User: What surface does this 63-residue minibinder cover on its target, a GTP-binding protein from Candidatus Thorarchaeota?

Target: MSSRPDTYRILVAGDEELGFSFCEKLLNKKLADPRELAKKSLERPWPKDEWVKHTTIMKNGIIFTLELDLELHGPWVWELYNALEPRDYFRRFTGIVLCADPTRVNLPSELSNFLDSANIHVGHPLPTIMIVDRSSRLMKGQTEALREIAKTLSVPVFFIKLSTGENIDESFKSLAMEVHQRATVQ

Starting binder: MKTKKEYRELMKKLVDITRKAQKEMSYRELAEAIRIMQGVDLEYLSLYGGDSLLDDVNFFDLL

Predicted structure:
Amino acid sequence: MSSRPDTYRILVAGDEELGFSFCEKLLNKKLADPRELAKKSLERPWPKDEWVKHTTIMKNGIIFTLELDLELHGPWVWELYNALEPRDYFRRFTGIVLCADPTRVNLPSELSNFLDSANIHVGHPLPTIMIVDRSSRLMKGQTEALREIAKTLSVPVFFIKLSTGENIDESFKSLAMEVHQRATVQ
Amino acid sequence: MKTKKEYRELMKKLVDITRKAQKEMSYRELAEAIRIMQGVDLEYLSLYGGDSLLDDVNFFDLL
Repeated sequence: MSSRPDTYRILVAGDEELGFSFCEKLLNKKLADPRELAKKSLERPWPKDEWVKHTTIMKNGIIFTLELDLELHGPWVWELYNALEPRDYFRRFTGIVLCADPTRVNLPSELSNFLDSANIHVGHPLPTIMIVDRSSRLMKGQTEALREIAKTLSVPVFFIKLSTGENIDESFKSLAMEVHQRATVQ
Repeated sequence: MKTKKEYRELMKKLVDITRKAQKEMSYRELAEAIRIMQGVDLEYLSLYGGDSLLDDVNFFDLL
């Protein structure tokens, strides 16, 4: 049995604003303002190690320490990476955080199309969680509708609170457990 | 392993995508696009040296 866990690469996709805020809370640090980030990128490369989450999981009484590289991609970023690494974009990832914006009219079809694309290119479903920010913005019935969407997609859904950090670590550990289990299946 | 010509073609493609989409990209997406292009340029320079692939690219036009 290996005493050193592998590094896993996690795609954070969907609603970019939710994904960024989720990553800031998960990493417990302030990430650069988008305008400052664009200016920094003109001056020098952005350090990649800023987006690495170290987490622990327990399996059969054994503690594993995992390194999870987070990549937040808006829709145009995946086009750039597809040009860089054509046809293998999704194969780089071992897990997905799917950031759902409940105000989008076509949310179910958008999420379904995205996951179908990932499944086609990888050849199997990737470990995936769906996150939704439930700070006082959810309308009547939206929670149940989102649970039905997640059920249809066969992914667990986590309602998080960005204001308090509620459910953020829990949701990510759920994903990390599934990613590690898939990587170590015998 | 990419040749010099393949790197130049890759960089041209990345720049073209960014310029065509720049009005729709968020600032985060623009920053990542710049990071990707800079990474490709650094890889090229480490292998071949010489002039940067980005010498003729004005990133300030994208902001």

Advisor: Mainly two helical stretches of the target, P34 to L42 and P75 to L84, along with nearby loops. Every structure and binding outcome here comes from computation rather than measurement.

User: Compare each round with the baseline, the best design so far. Does I36→F reduce the binder's affinity?

Advisor: Yes, predicted affinity decreases. I36, in the binder's second helix, rests against target L80 and Y81. With phenylalanine, the binder cannot be placed reliably, perhaps because the ring outgrows that space. The start remains the baseline.

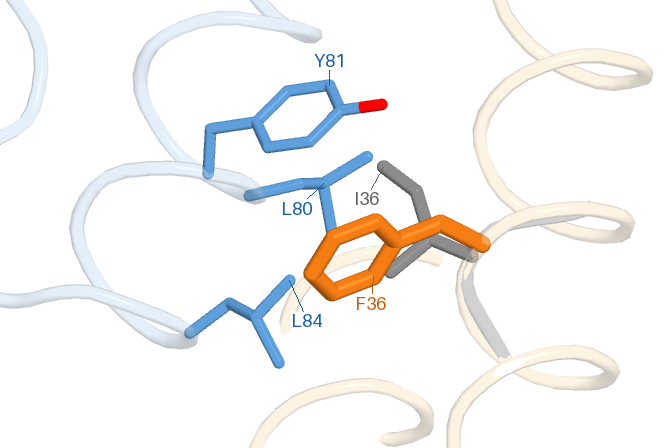
I36→F on the earlier pose near target L80, Y81 and L84, with the old side chain gray, the new one orange and target residues blue. Dashes in these pictures mark polar contacts in a single prediction; the text follows the consensus of the predictions, so the two can differ.

User: Gain, loss or no change from F59→L?

Advisor: A predicted gain, so L59 enters the baseline. Both side chains reach from the binder's tail to target L42. Leucine keeps that hydrophobic contact with less bulk, though the contacts don't explain its advantage.

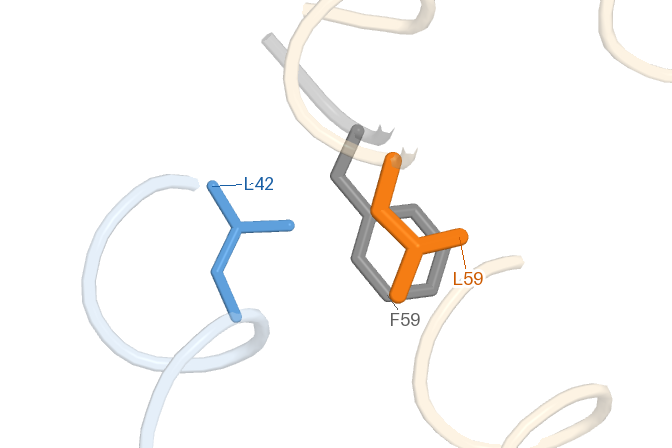
F59→L beside target L42.

User: If we introduced L42→D in the binder, should we expect improvement?

Advisor: Yes, improvement is expected. The binder's own L42, in the second helix, has no consistent partner, whereas aspartate forms a salt bridge with target R44. That charge pairing plausibly helps, and binder I17 also gains contact with target W76. D42 is carried forward.

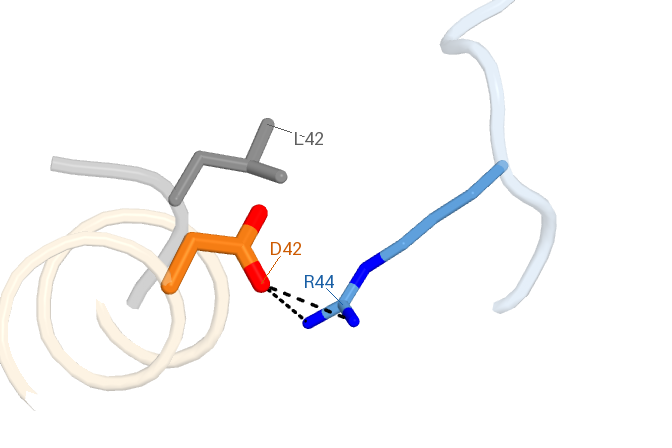
Binder L42→D beside target R44.

User: Does A31→F raise, lower or preserve binding?

Advisor: It lowers predicted binding, so alanine stays. On the binder's second helix, A31 nestles against target L37 and A38, but phenylalanine meets only A38. Binder I17, R35 and Q38 also lose touch with target W76, W46 and R44, respectively, suggesting that the ring pushes the surfaces apart.

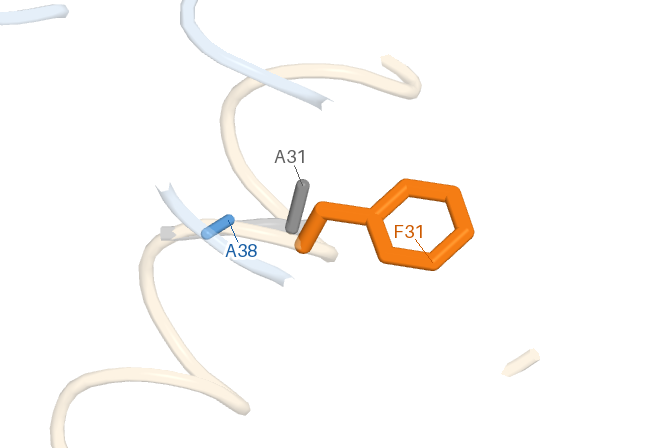
A31→F near target A38, with the old binder laid onto the new pose.

User: What does E29→S do to binding?

Advisor: It weakens modelled binding and is dropped. E29, in the binder's second helix, lies against target G74, W76 and V77 and hydrogen-bonds to the W76 backbone, despite the nearby negative charge of target E16. Serine trades these contacts for a hydrogen bond to E16, apparently a poor exchange. Binder R28 also leaves target E16 and F20 for a salt bridge with target D49.

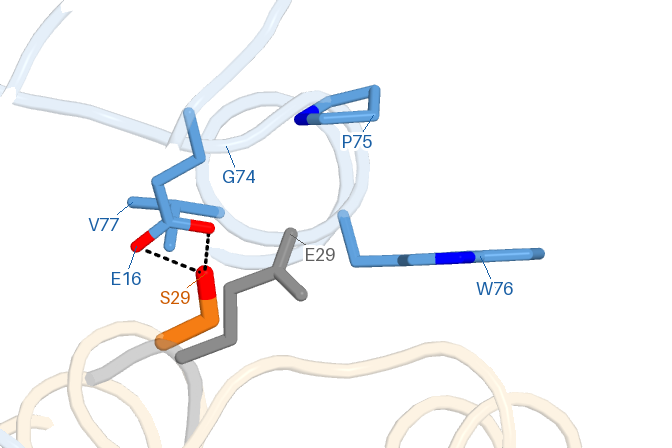
E29→S among target E16, G74, P75, W76 and V77.

User: Hypothetically, would F60→W make binding worse or better?

Advisor: Neither, by prediction, so the baseline stands. Either ring in the binder's tail leans on target L42, and the larger one finds no new partner. Binder R28 loses its salt bridge with target E16 at no evident net cost.

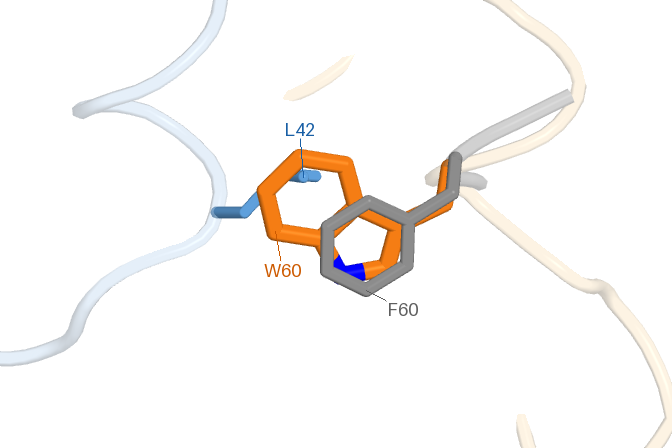
F60→W beside target L42.

User: Does Q38→F reduce affinity?

Advisor: Yes, predicted affinity falls sharply. Q38, in the binder's second helix, sits against target R44 and shares a backbone hydrogen bond with it. The phenylalanine variant has no dependable bound arrangement. This target loop may need a flexible, polar neighbor, and glutamine stays.

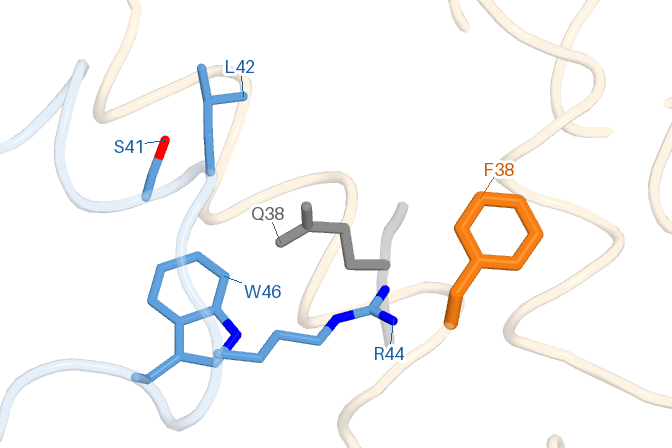
Q38→F on the earlier pose near target S41, L42, R44 and W46.

User: Gain, loss or no change from L14→W?

Advisor: A large predicted loss, so leucine remains. L14, in the binder's first helix, only grazes target L80, A83 and L84, and with tryptophan the binder's placement becomes uncertain. Light contact apparently does not mean there is room for a double ring.

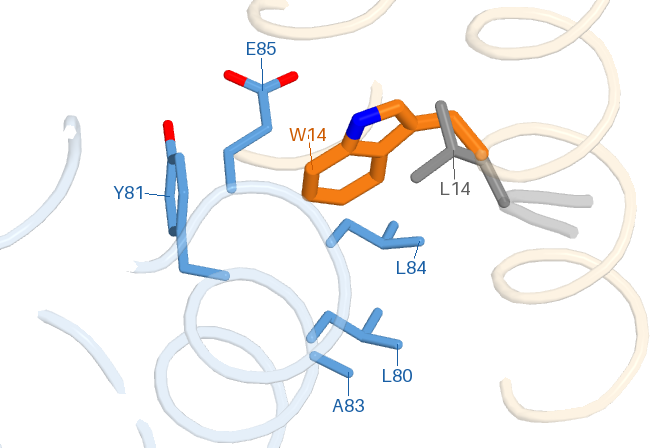
L14→W near target L80, Y81, A83, L84 and E85.

User: If we introduced F60→A, should the binder improve?

Advisor: Yes, improvement is expected, and A60 joins the baseline. Alanine only brushes target L42, where phenylalanine sits snugly, and binder L59 eases away too. Meanwhile, binder A33 gains contact with target L80. Since tryptophan adds nothing here either, bulk seems unnecessary, and a slimmer tail may let the second helix settle better.

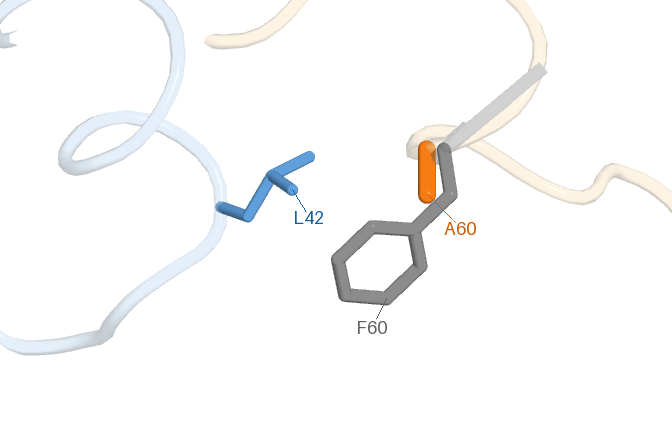
F60→A beside target L42.

User: Indicate whether L59→R raises, lowers or preserves binding.

Advisor: It greatly lowers predicted binding and is discarded. The tail's L59 now only skims target L42, yet arginine leaves the binder without a trustworthy placement. Both nonpolar residues seen here fare better, so charge may be unwelcome, but so faint a contact doesn't explain the size of the loss.

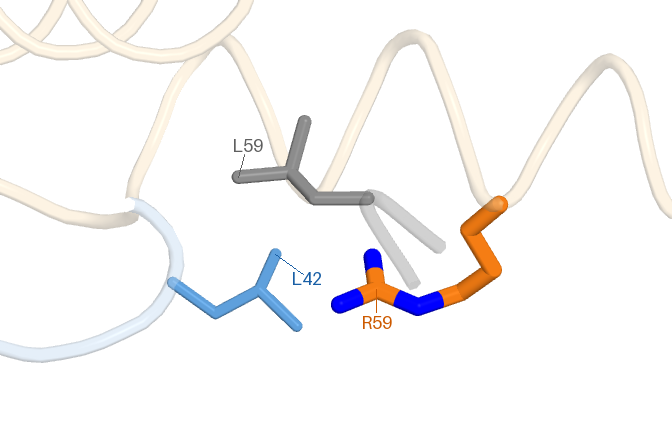
L59→R on the earlier pose near target L42.

User: What does M25→Q do to binding?

Advisor: It weakens computed binding severely. M25, in the loop between the binder's helices, covers target W76 and L80. Glutamine keeps only W76, and binder A33 shifts from target L80 to W76. A polar amide probably suits this hydrophobic patch poorly, and methionine is retained.

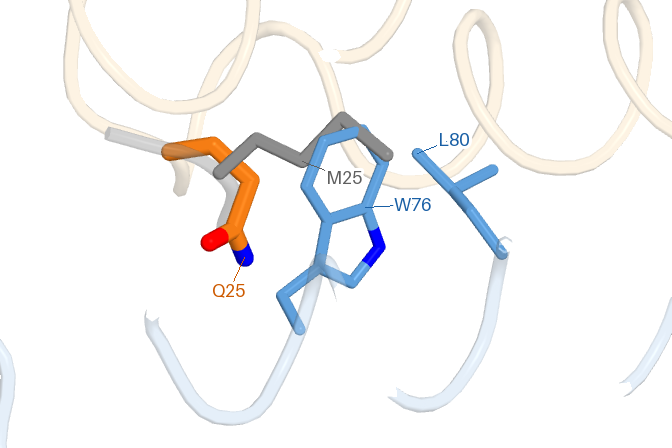
M25→Q beside target W76 and L80.

User: On the current baseline, would E29→S make binding worse or better?

Advisor: Worse again in the prediction, so glutamate stays. Serine scarcely reaches target E16, G74 and V77 and lacks the hydrogen bond to the target's W76 backbone. Binder M25 and A33 also lose target L80. Both rounds suggest that glutamate's reach outweighs any repulsion from E16.

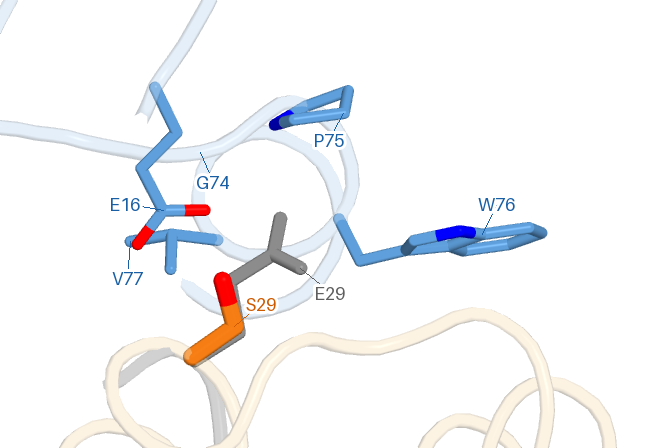
E29→S near target E16, G74, P75, W76 and V77.

User: Does R28→V reduce affinity?

Advisor: Yes, modelled affinity decreases, and the swap is dropped. R28, in the binder's second helix, contacts target F20, W51 and L72. Valine gives up W51 and adds target E16 and P34. Elsewhere, binder A33 loses target L80, and binder E32 comes close to the like-charged target E71. These costs may outweigh the additions, which include a hydrogen bond from binder Q38 to the target's L42 backbone.

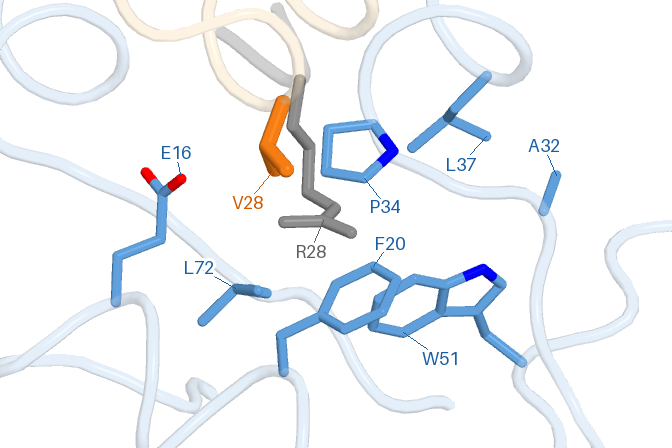
R28→V among target E16, F20, P34, W51 and L72.

User: Gain, loss or no change from K2→R?

Advisor: No meaningful change is predicted, so lysine stays. Near the binder's N terminus, K2 has only glancing contact with target L84 and E85. Arginine hydrogen-bonds to the L84 backbone and forms a salt bridge with E85, but competition from water may make such bonds worth little at a chain end.

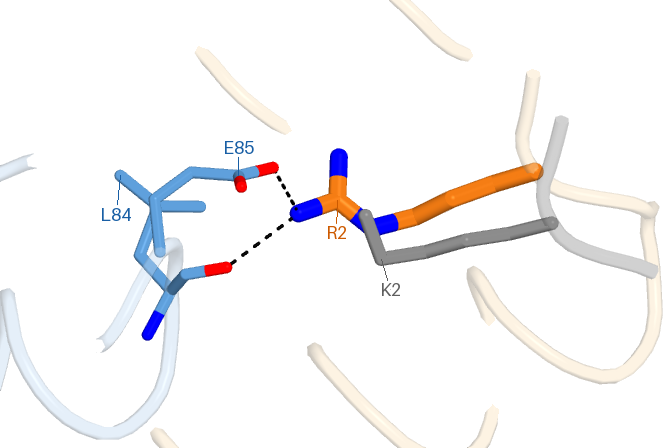
K2→R beside target L84 and E85.

User: If we introduced A21→I, should we expect improvement?

Advisor: No, expect a steep decline. Either side chain touches target W76 from the binder's first helix, but with isoleucine, binder M25 and A33 lose target L80. The branched group may act as a wedge, and a new salt bridge from binder D41 to target R44 does not compensate. Alanine remains.

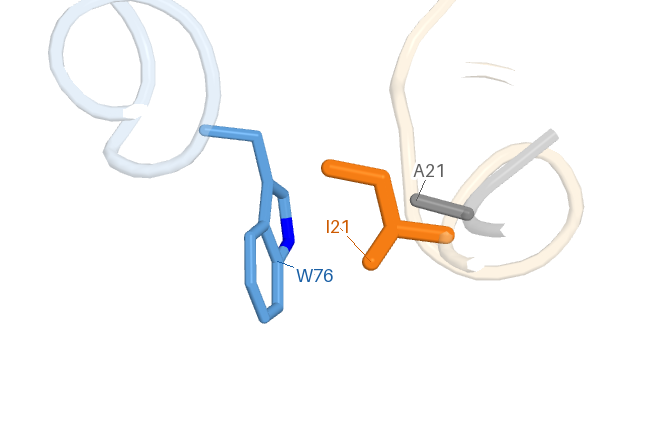
A21→I beside target W76.

User: Does E32→I + R35→M raise, lower or preserve binding?

Advisor: It raises predicted binding, and both second-helix swaps are kept. Isoleucine holds on to target V77 but gives up glutamate's hydrogen bond to target Y81. Methionine keeps arginine's contact with target W46 and adds target S41. Binder R28 also gains target partners: contact with L37, a salt bridge with D49 and a hydrogen bond to the L72 backbone. Nonpolar side chains may suit this largely hydrophobic surface better, but neither swap can be credited alone.

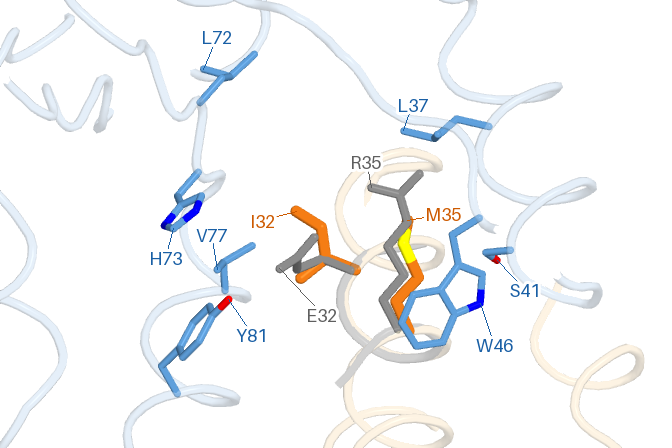
E32→I + R35→M among target L37, S41, W46, L72, V77 and Y81.

User: Which design is best overall?

Advisor: The one carrying E32→I + R35→M + L42→D + F59→L + F60→A. It is predicted to bind far better than the start, with a confidently modelled interface.

Final binder: MKTKKEYRELMKKLVDITRKAQKEMSYRELAIAIMIMQGVDDEYLSLYGGDSLLDDVNLADLL

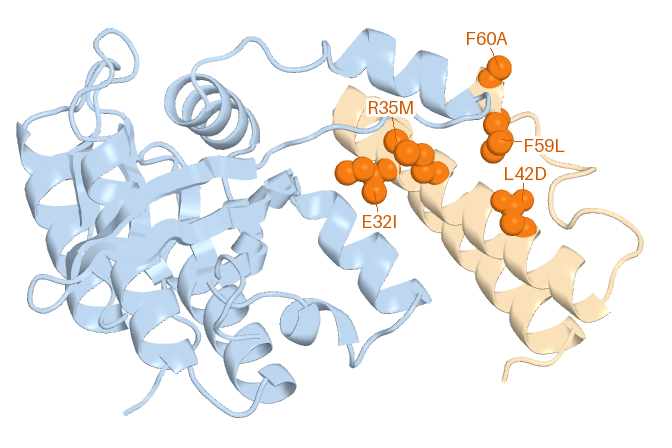
The whole final complex, with the target pale blue, the binder pale orange and side chains that differ from the start as orange spheres.

User: What does this target want from a binder?

Advisor: The predictions favor closely fitted nonpolar side chains over target W76, V77, L80 and Y81, supplied by binder I17, A21, M25, I32, A33 and I36. Binder Y27, A31, I34, M35 and L63 cover the target's other helical stretch, with I32 and M35 supported only as a pair.

Around that core, they favor specific polar partners: binder R28 by target D49, binder E29 at the target's W76 backbone, and binder Q38 and D42 at target R44. In the binder's tail, they prefer leucine at 59 and alanine at 60.

They argue against extra bulk at binder positions 14, 21, 31 and 36, an aromatic ring at 38, a polar amide at 25, short side chains at 28 and 29, and arginine at 59.